User: The target is a thioesterase II family protein from Corynebacterium ulcerans.

Target sequence: MRSNHLTAFFSHAGGNSASWSGVLSYWNDHHTVFVERPGRGTRRSDNVPKDLRELILDQASIVAERCSGKGITLIGHSFGGGLAWLVAHELKESGHNVQRIVISAAPPVNDDYRNPTEVLDDESLLDSLVRAGGMSPVLKHNKAMRQIILHQLKHDYRWKSQFRNHANGILRIPSVVVTPLGDSFLSVETSQKWKRLIECPQFVTVSGGHFAPLTEKMLIPSNIEKWFSNGN

Starting minibinder: PDFRKVLEEIQRIYDNAADEDVLTDDEKLAIYEILDKALTEFEKEEDGLEPIEKLVSFAFLLAQSPRAAKIYLNQLMAR

The two are predicted to dock like this:
Amino acid sequence: MRSNHLTAFFSHAGGNSASWSGVLSYWNDHHTVFVERPGRGTRRSDNVPKDLRELILDQASIVAERCSGKGITLIGHSFGGGLAWLVAHELKESGHNVQRIVISAAPPVNDDYRNPTEVLDDESLLDSLVRAGGMSPVLKHNKAMRQIILHQLKHDYRWKSQFRNHANGILRIPSVVVTPLGDSFLSVETSQKWKRLIECPQFVTVSGGHFAPLTEKMLIPSNIEKWFSNGN
Amino acid sequence: PDFRKVLEEIQRIYDNAADEDVLTDDEKLAIYEILDKALTEFEKEEDGLEPIEKLVSFAFLLAQSPRAAKIYLNQLMAR
Repeated sequence: MRSNHLTAFFSHAGGNSASWSGVLSYWNDHHTVFVERPGRGTRRSDNVPKDLRELILDQASIVAERCSGKGITLIGHSFGGGLAWLVAHELKESGHNVQRIVISAAPPVNDDYRNPTEVLDDESLLDSLVRAGGMSPVLKHNKAMRQIILHQLKHDYRWKSQFRNHANGILRIPSVVVTPLGDSFLSVETSQKWKRLIECPQFVTVSGGHFAPLTEKMLIPSNIEKWFSNGN
Repeated sequence: PDFRKVLEEIQRIYDNAADEDVLTDDEKLAIYEILDKALTEFEKEEDGLEPIEKLVSFAFLLAQSPRAAKIYLNQLMAR
């Protein structure tokens, strides 16, 4: 499974491979790819497309280049959960062997969403991030911190506002939907609406808040295998 | 600005903490003040973007979990 299987990771809004270091360290002996979005992390100098279709193709091509005909597991958190669902469809349509998907702390891609930058200025966006536990109030006014975070969030929000336009079809692969019980962004009721977009998903609840799956060693190989083993 | 020295200052706070998985409010504040100063100094550097991005990522993890942030700190120190 490990050497004959590719696992691809899709990050939350404002995230990059460094943000996932705690999870990725558990995958060192596996064939993996962190599917970095353009304009951040190792791709900080890349052109950032405004159109979601271009992002989907970019993300799918990275997975396709790495998979070499192997089976694929996609793991996405928050924004990355919706993106992983979209990329799964693109990969399957292109003939790739997408075997499993894990969607963590994400509303379904057809959920109602309004880009917060349409109504909130930069200060309000940063205040909401502080309230959500994604930034210390001590660092809210730091110029370098603001520039990095706002750049990444604004592109992710623009892409997410387009998710609904691409939320077509039913994904028919083994799927696990992970819902943190303390998540202030996502209710269990909203998370369960993934059943409208996925054939027979397994729902798993975990303790902790929105980012607990990243910080509390939940998206690691042993848990992934346990979830898919228990679902059948 | 010296990236290694910044990490060593943060490491010292963890080393002196009674519980590195939780950290007190004063311990977190001390780390955030180190980060604020370092981010500001690296912003002025020609090659400061990579250190900045690493410190921003560390700050995110610290806000969520001091334990997760320590794991990332150890990875950065190993380089």

All structures and binding effects here are computed, not measured. What does the binder swap I71M in helix 4 do?

Advisor: It comes out level with the starting design in the prediction. I71 only grazes the target's G22, while methionine reaches its K217. Binder A63 loses contact with target M135, perhaps offsetting that gain. The starting design remains the parent, the best so far on which each step builds.

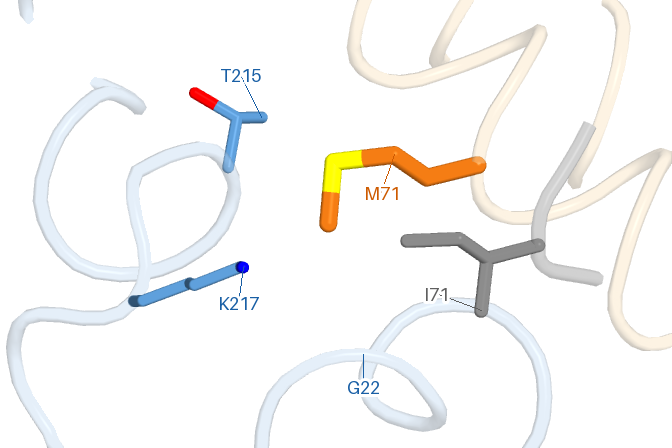
I71M near target G22, T215 and K217, with the old side chain gray, the new one orange and target residues blue. Only one of the repeated predictions is pictured each time, with dashes for its possible hydrogen bonds; a bond that most other predictions lack is treated as absent in the text.

User: What about E53Y/L61F/A63S/Q64K, all in helix 3?

Advisor: This set is predicted to destabilize the complex and is dropped. Tyrosine rests against target G41 and I148 but gives up E53's salt bridge to R44 and hydrogen bond to the G41 backbone. Binder E50 picks up R44, F61 meets target S19, and S63 and K64 both hydrogen-bond to the target's G133 backbone. Losing E53 may outweigh these gains, though four swaps share the result.

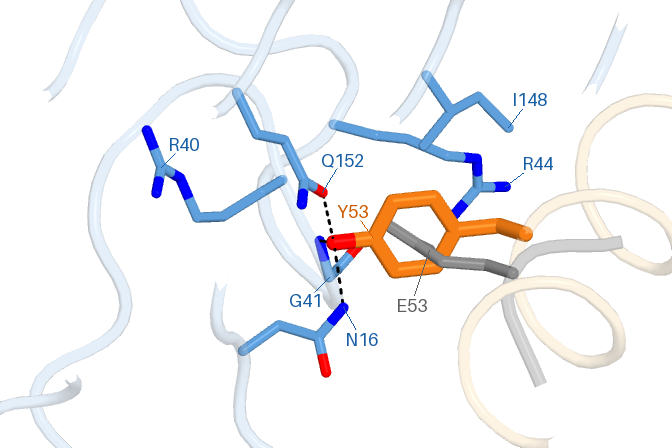
E53Y with target G41, R44 and I148.

User: And E43K/E53Q/R67E/Q75R?

Advisor: It comes out far behind in the prediction, so the parent stays. The binder loses salt bridges to the target's K143, R44 and E216, and gains one from E67 to K217. K43 hydrogen-bonds to target Q147, while Q53 and R75 make only glancing contact. Three charge pairs traded for one plausibly explains the drop.

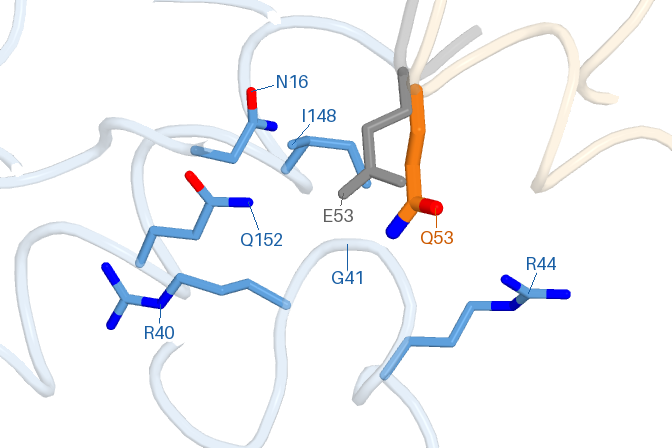
E53Q with target G41, R44 and I148.

User: How does L29V/E43K/E53R/V56I fare?

Advisor: It is predicted to destabilize the complex severely and is discarded. No reliable binding mode emerges, so the new contacts are unknown. V56 normally nestles against target M145, I148 and I149, and L29 brushes V138. The likelier trouble is charge, since both glutamates that paired with target K143 and R44 become positive.

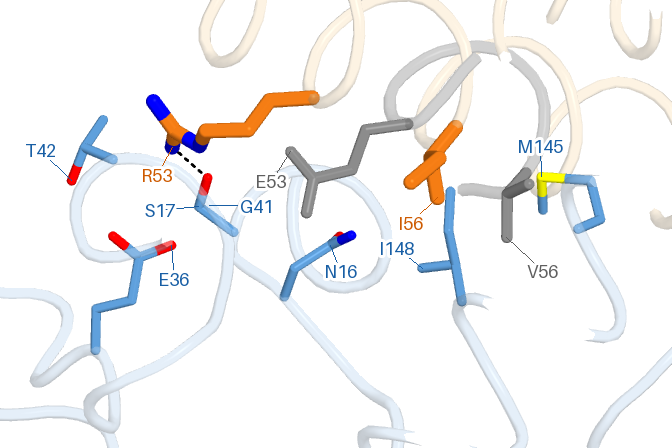
E53R/V56I with target G41, M145 and I148.

User: What does D36T do in helix 2?

Advisor: The swap comes out behind in the prediction and is not kept. D36 lies against target L139 and hydrogen-bonds to N142, whereas threonine hardly reaches either. Binder T40 also loses its bond to N142, and two more distant polar links disappear. Aspartate appears to organize this polar patch.

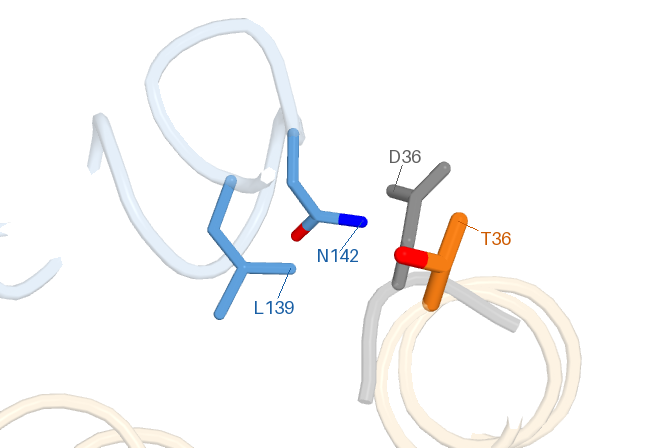
D36T with target L139 and N142.

User: And Q75L in helix 4?

Advisor: The predicted stability is essentially unchanged, and the parent stays. Glutamine skims the target's S21 and S25, and leucine skims only S21, so little seems at stake on this rim.

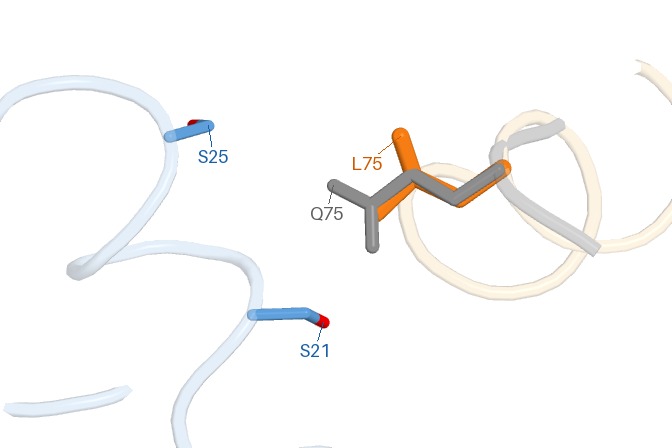
Q75L with target S21 and S25.

User: What happens with L39Y/A59S/F60Q/A63D?

Advisor: These swaps are predicted to destabilize the complex and are set aside. Y39 adds contact with target L139, and D63 hydrogen-bonds to the S136 backbone. However, S59 loosens from target M145, and Q60 cannot match the way F60 fits among target H12, S19, G134 and F211. Putting polar groups on these nonpolar contact points is a likely cost.

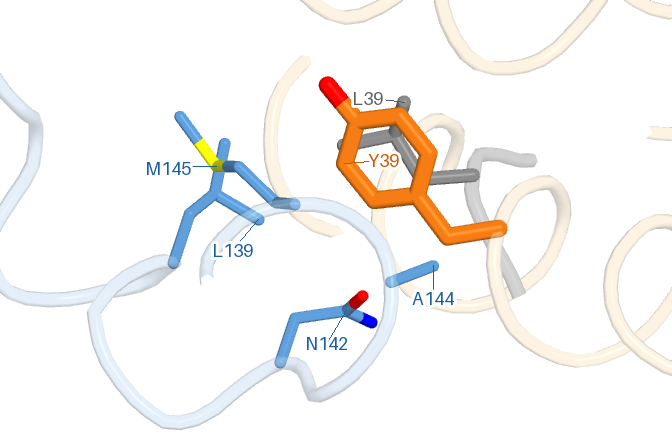
L39Y with target L139, N142 and M145.

User: What about L61V in helix 3?

Advisor: Valine comes out ahead in the prediction, making this the new parent. Leucine only brushes the target's A18, S19 and S21, while valine settles against A18 and S19, and binder I71 now meets S21. The shorter side chain may let the helix sit closer, although binder L35, F60 and A63 each lose a contact.

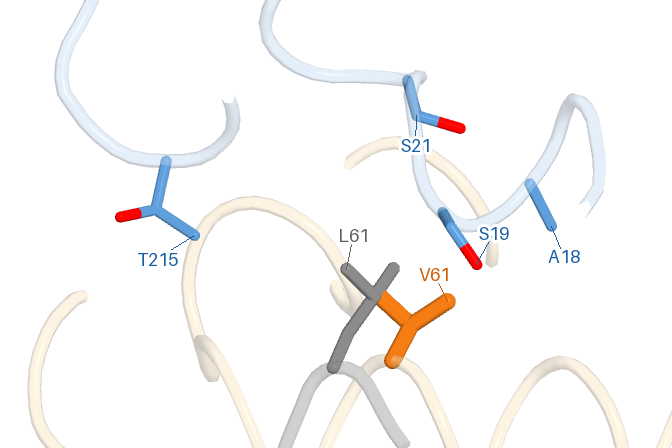
L61V with target A18, S19 and S21.

User: On that parent, what does L39M/E43S/I52M/A63N do?

Advisor: The combination is predicted to stabilize the complex, and all four swaps carry forward. Position 39 shifts from target N142 to A144 and M145, and position 52 from A144 to I148, surfaces that suit flexible, nonpolar methionine. N63 adds a hydrogen bond to the target's G133 backbone. S43 surrenders the salt bridge to target K143, so that pair is evidently dispensable here. No single swap can take the credit.

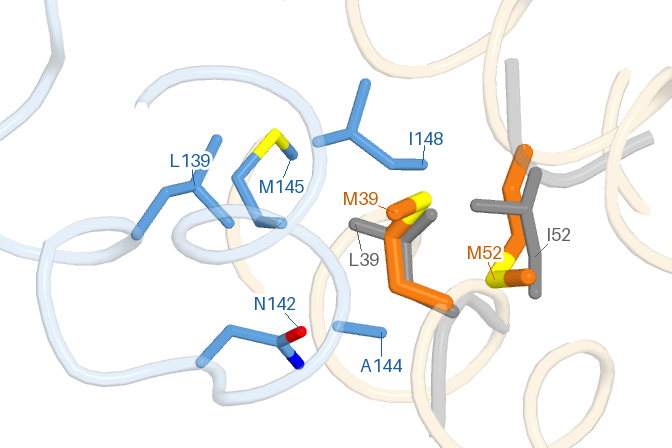
L39M/I52M with target A144, M145 and I148.

User: And R4K/V56T/A68V?

Advisor: This step comes out ahead in the prediction and becomes the parent. Position 4 in helix 1 has no lasting target contact either way. T56, similar in shape to valine, keeps the contacts with target M145, I148 and I149. In helix 4, V68 fills space against target S21, G22 and T215, where alanine made little contact. That is a plausible source of the gain, though it is not tested alone.

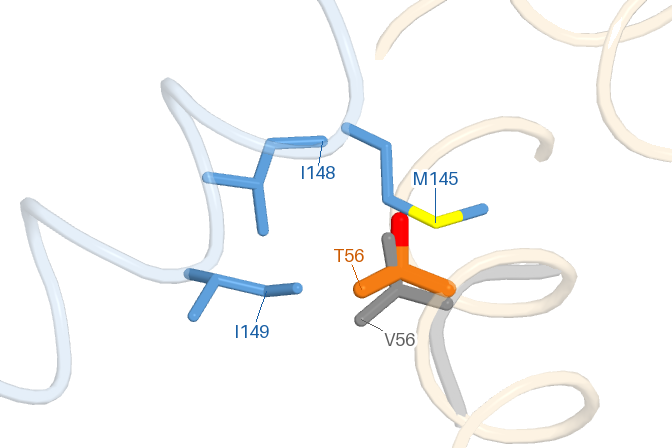
V56T with target M145, I148 and I149.

User: How does Y32Q/L35A/Y72D turn out?

Advisor: It is predicted to destabilize the complex greatly, leaving the parent in place. In the parent, Y32 covers target S136, V138 and L139, L35 also meets L139, and Y72 covers A18. The variant has no dependable placement, plausibly because smaller or more polar side chains strip away that cover.

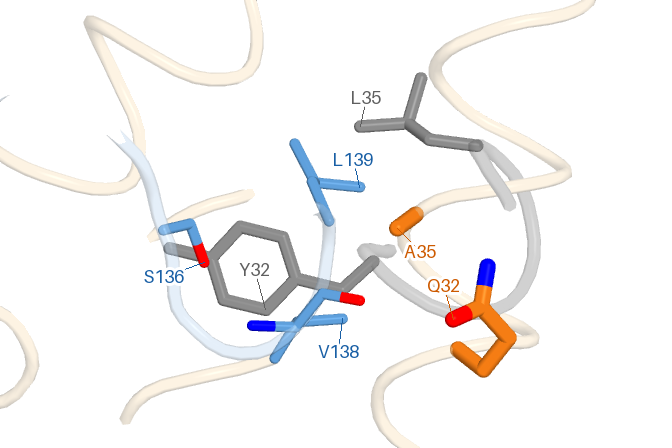
Y32Q/L35A with target S136, V138 and L139.

User: What about E53K/V61L/Y72L?

Advisor: The set falls far behind in the prediction and is dropped, with no trustworthy arrangement to inspect. It reverses the charge facing target R44, undoes the earlier favorable valine swap and removes the ring over target A18. Any of these could contribute.

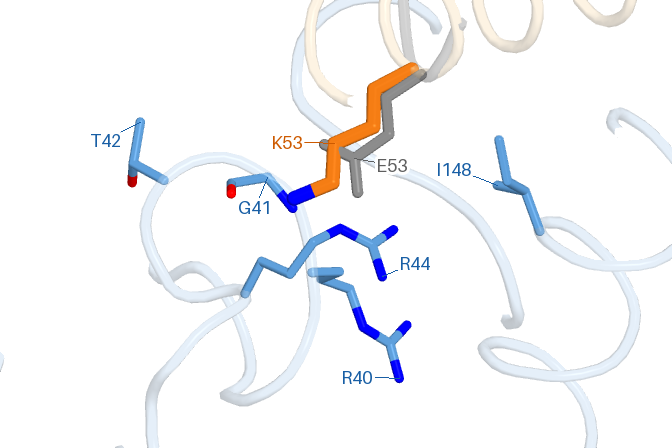
E53K overlaid on the parent's pose, with target G41, R44 and I148.

User: What does Q64D do at the end of helix 3?

Advisor: This swap is predicted to destabilize the complex sharply and is not kept. Q64 hydrogen-bonds to the target's G133 backbone and leans on F211, while aspartate holds no consistent contact. Neighboring binder F60 loses F211 too. Aspartate is shorter and cannot donate a hydrogen bond, which probably matters beside a backbone carbonyl.

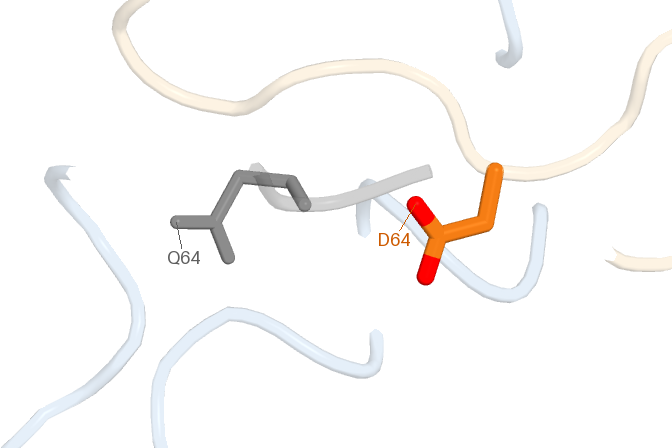
Q64D, with the parent overlaid on the variant's pose and no target residue near enough to draw.

User: And D36L?

Advisor: Leucine comes out behind in the prediction, so D36 stays. It rests on target L139 and N142, but the hydrogen bonds to N142 from binder positions 36 and 40 vanish. As with threonine, the loss suggests that this polar network matters, and extra packing does not replace it.

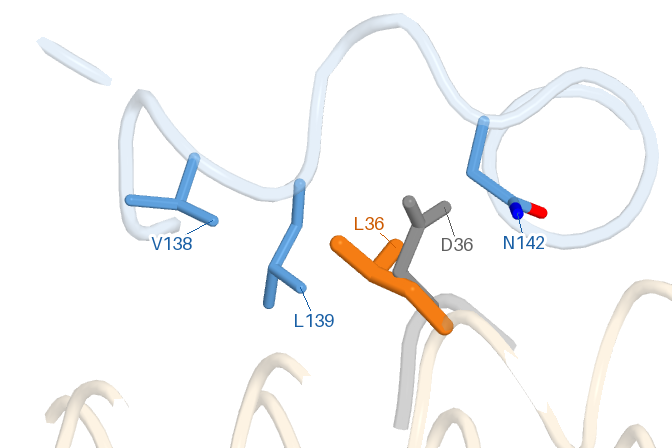
D36L with target V138, L139 and N142.

User: What happens with Y32N/L55P/F60L?

Advisor: A large destabilization is predicted, and the parent is retained. No convincing complex forms. The swaps remove the rings lying against the target's S136, V138 and L139 and against its H12, G134 and F211. L55 hardly touches the target, but proline there could kink helix 3.

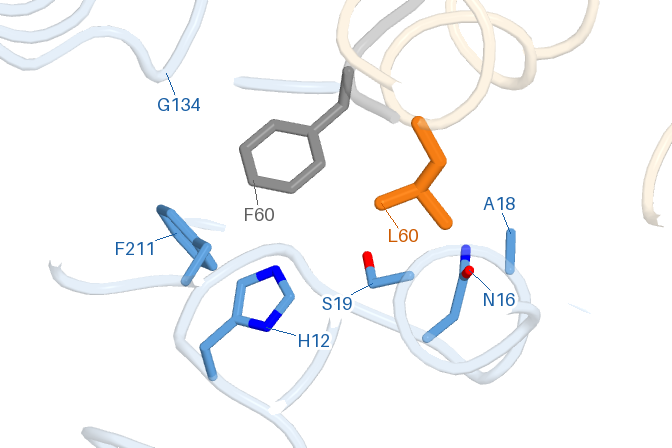
F60L overlaid on the parent's pose, with target H12, G134 and F211.

User: And Y32R/L55F/N63Q?

Advisor: This set lands far behind in the prediction and is discarded. Without a credible placement, the cause is uncertain. Arginine brings charge to the target's nonpolar V138 and L139, phenylalanine adds bulk near M145, and glutamine lengthens the side chain bonded to its G133. Every variant replacing Y32 fares badly, though each carries other swaps.

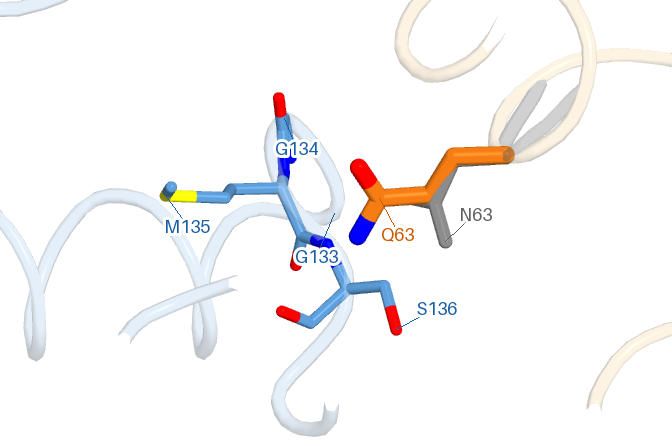
N63Q overlaid on the parent's pose, with target G133, G134 and M135.

User: What does E53K do by itself?

Advisor: Alone, it is predicted to destabilize the complex severely, so it is not kept. The parent's glutamate pairs with target R44, hydrogen-bonds to the G41 backbone and touches I148. With lysine, no reliable binding mode remains, probably because attraction to R44 turns into repulsion. This swap could suffice to explain E53K/V61L/Y72L.

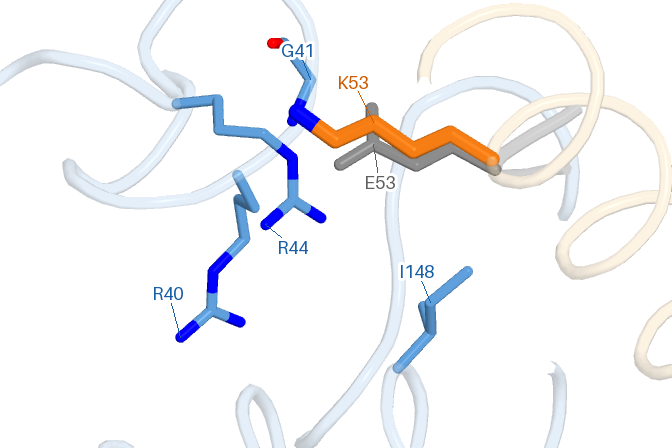
E53K overlaid on the parent's pose, with target R40, G41, R44 and I148.

User: How about M39I/L49Y/V61A?

Advisor: It comes out behind in the prediction, and the parent stands. I39 keeps target M145 but loses A144, Y49 keeps R44 but loses I148, and A61 scarcely reaches A18. Binder E53 also loses its salt bridge to R44. These losses seem to outweigh a few contacts gained elsewhere.

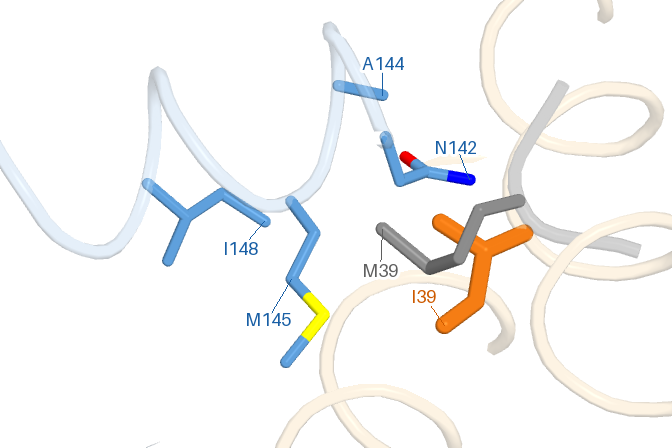
M39I with target A144, M145 and I148.

User: Which design is best overall?

Advisor: The one carrying R4K/L39M/E43S/I52M/V56T/L61V/A63N/A68V, which comes out far ahead of the start in the prediction, with a confidently modelled interface.

Its sequence: PDFKKVLEEIQRIYDNAADEDVLTDDEKLAIYEILDKAMTEFSKEEDGLEPMEKLTSFAFVLNQSPRVAKIYLNQLMAR

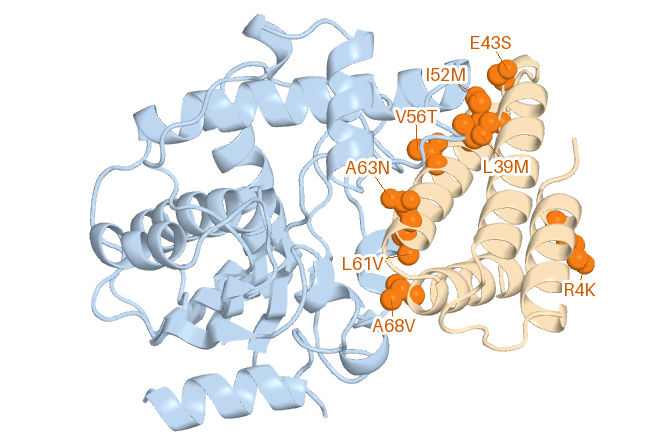
The final complex, with the target pale blue, the binder pale orange and side chains that differ from the start as orange spheres.

User: What does this target want from a binder?

Advisor: The predictions favor three polar anchors, each supported by single swaps: acidic E53 facing target R44 and G41, D36 hydrogen-bonding to target N142, and the long amide Q64 reaching target G133 and F211. They also favor compact V61 over leucine against target A18.

Combined swaps give less direct support for aromatic Y32 over target V138 and L139, and F60 between target H12 and F211. The best design also sets M39 and T56 against target M145, N63 at the target's G133 backbone, and V68 against its S21, G22 and T215. Rim positions 71 and 75 tolerate the nonpolar swaps tried.

The predictions argue against positive charge at 53, aspartate at 64, and threonine or leucine at 36. More tentatively, they discourage removing the rings at 32, 60 and 72 or putting proline in helix 3.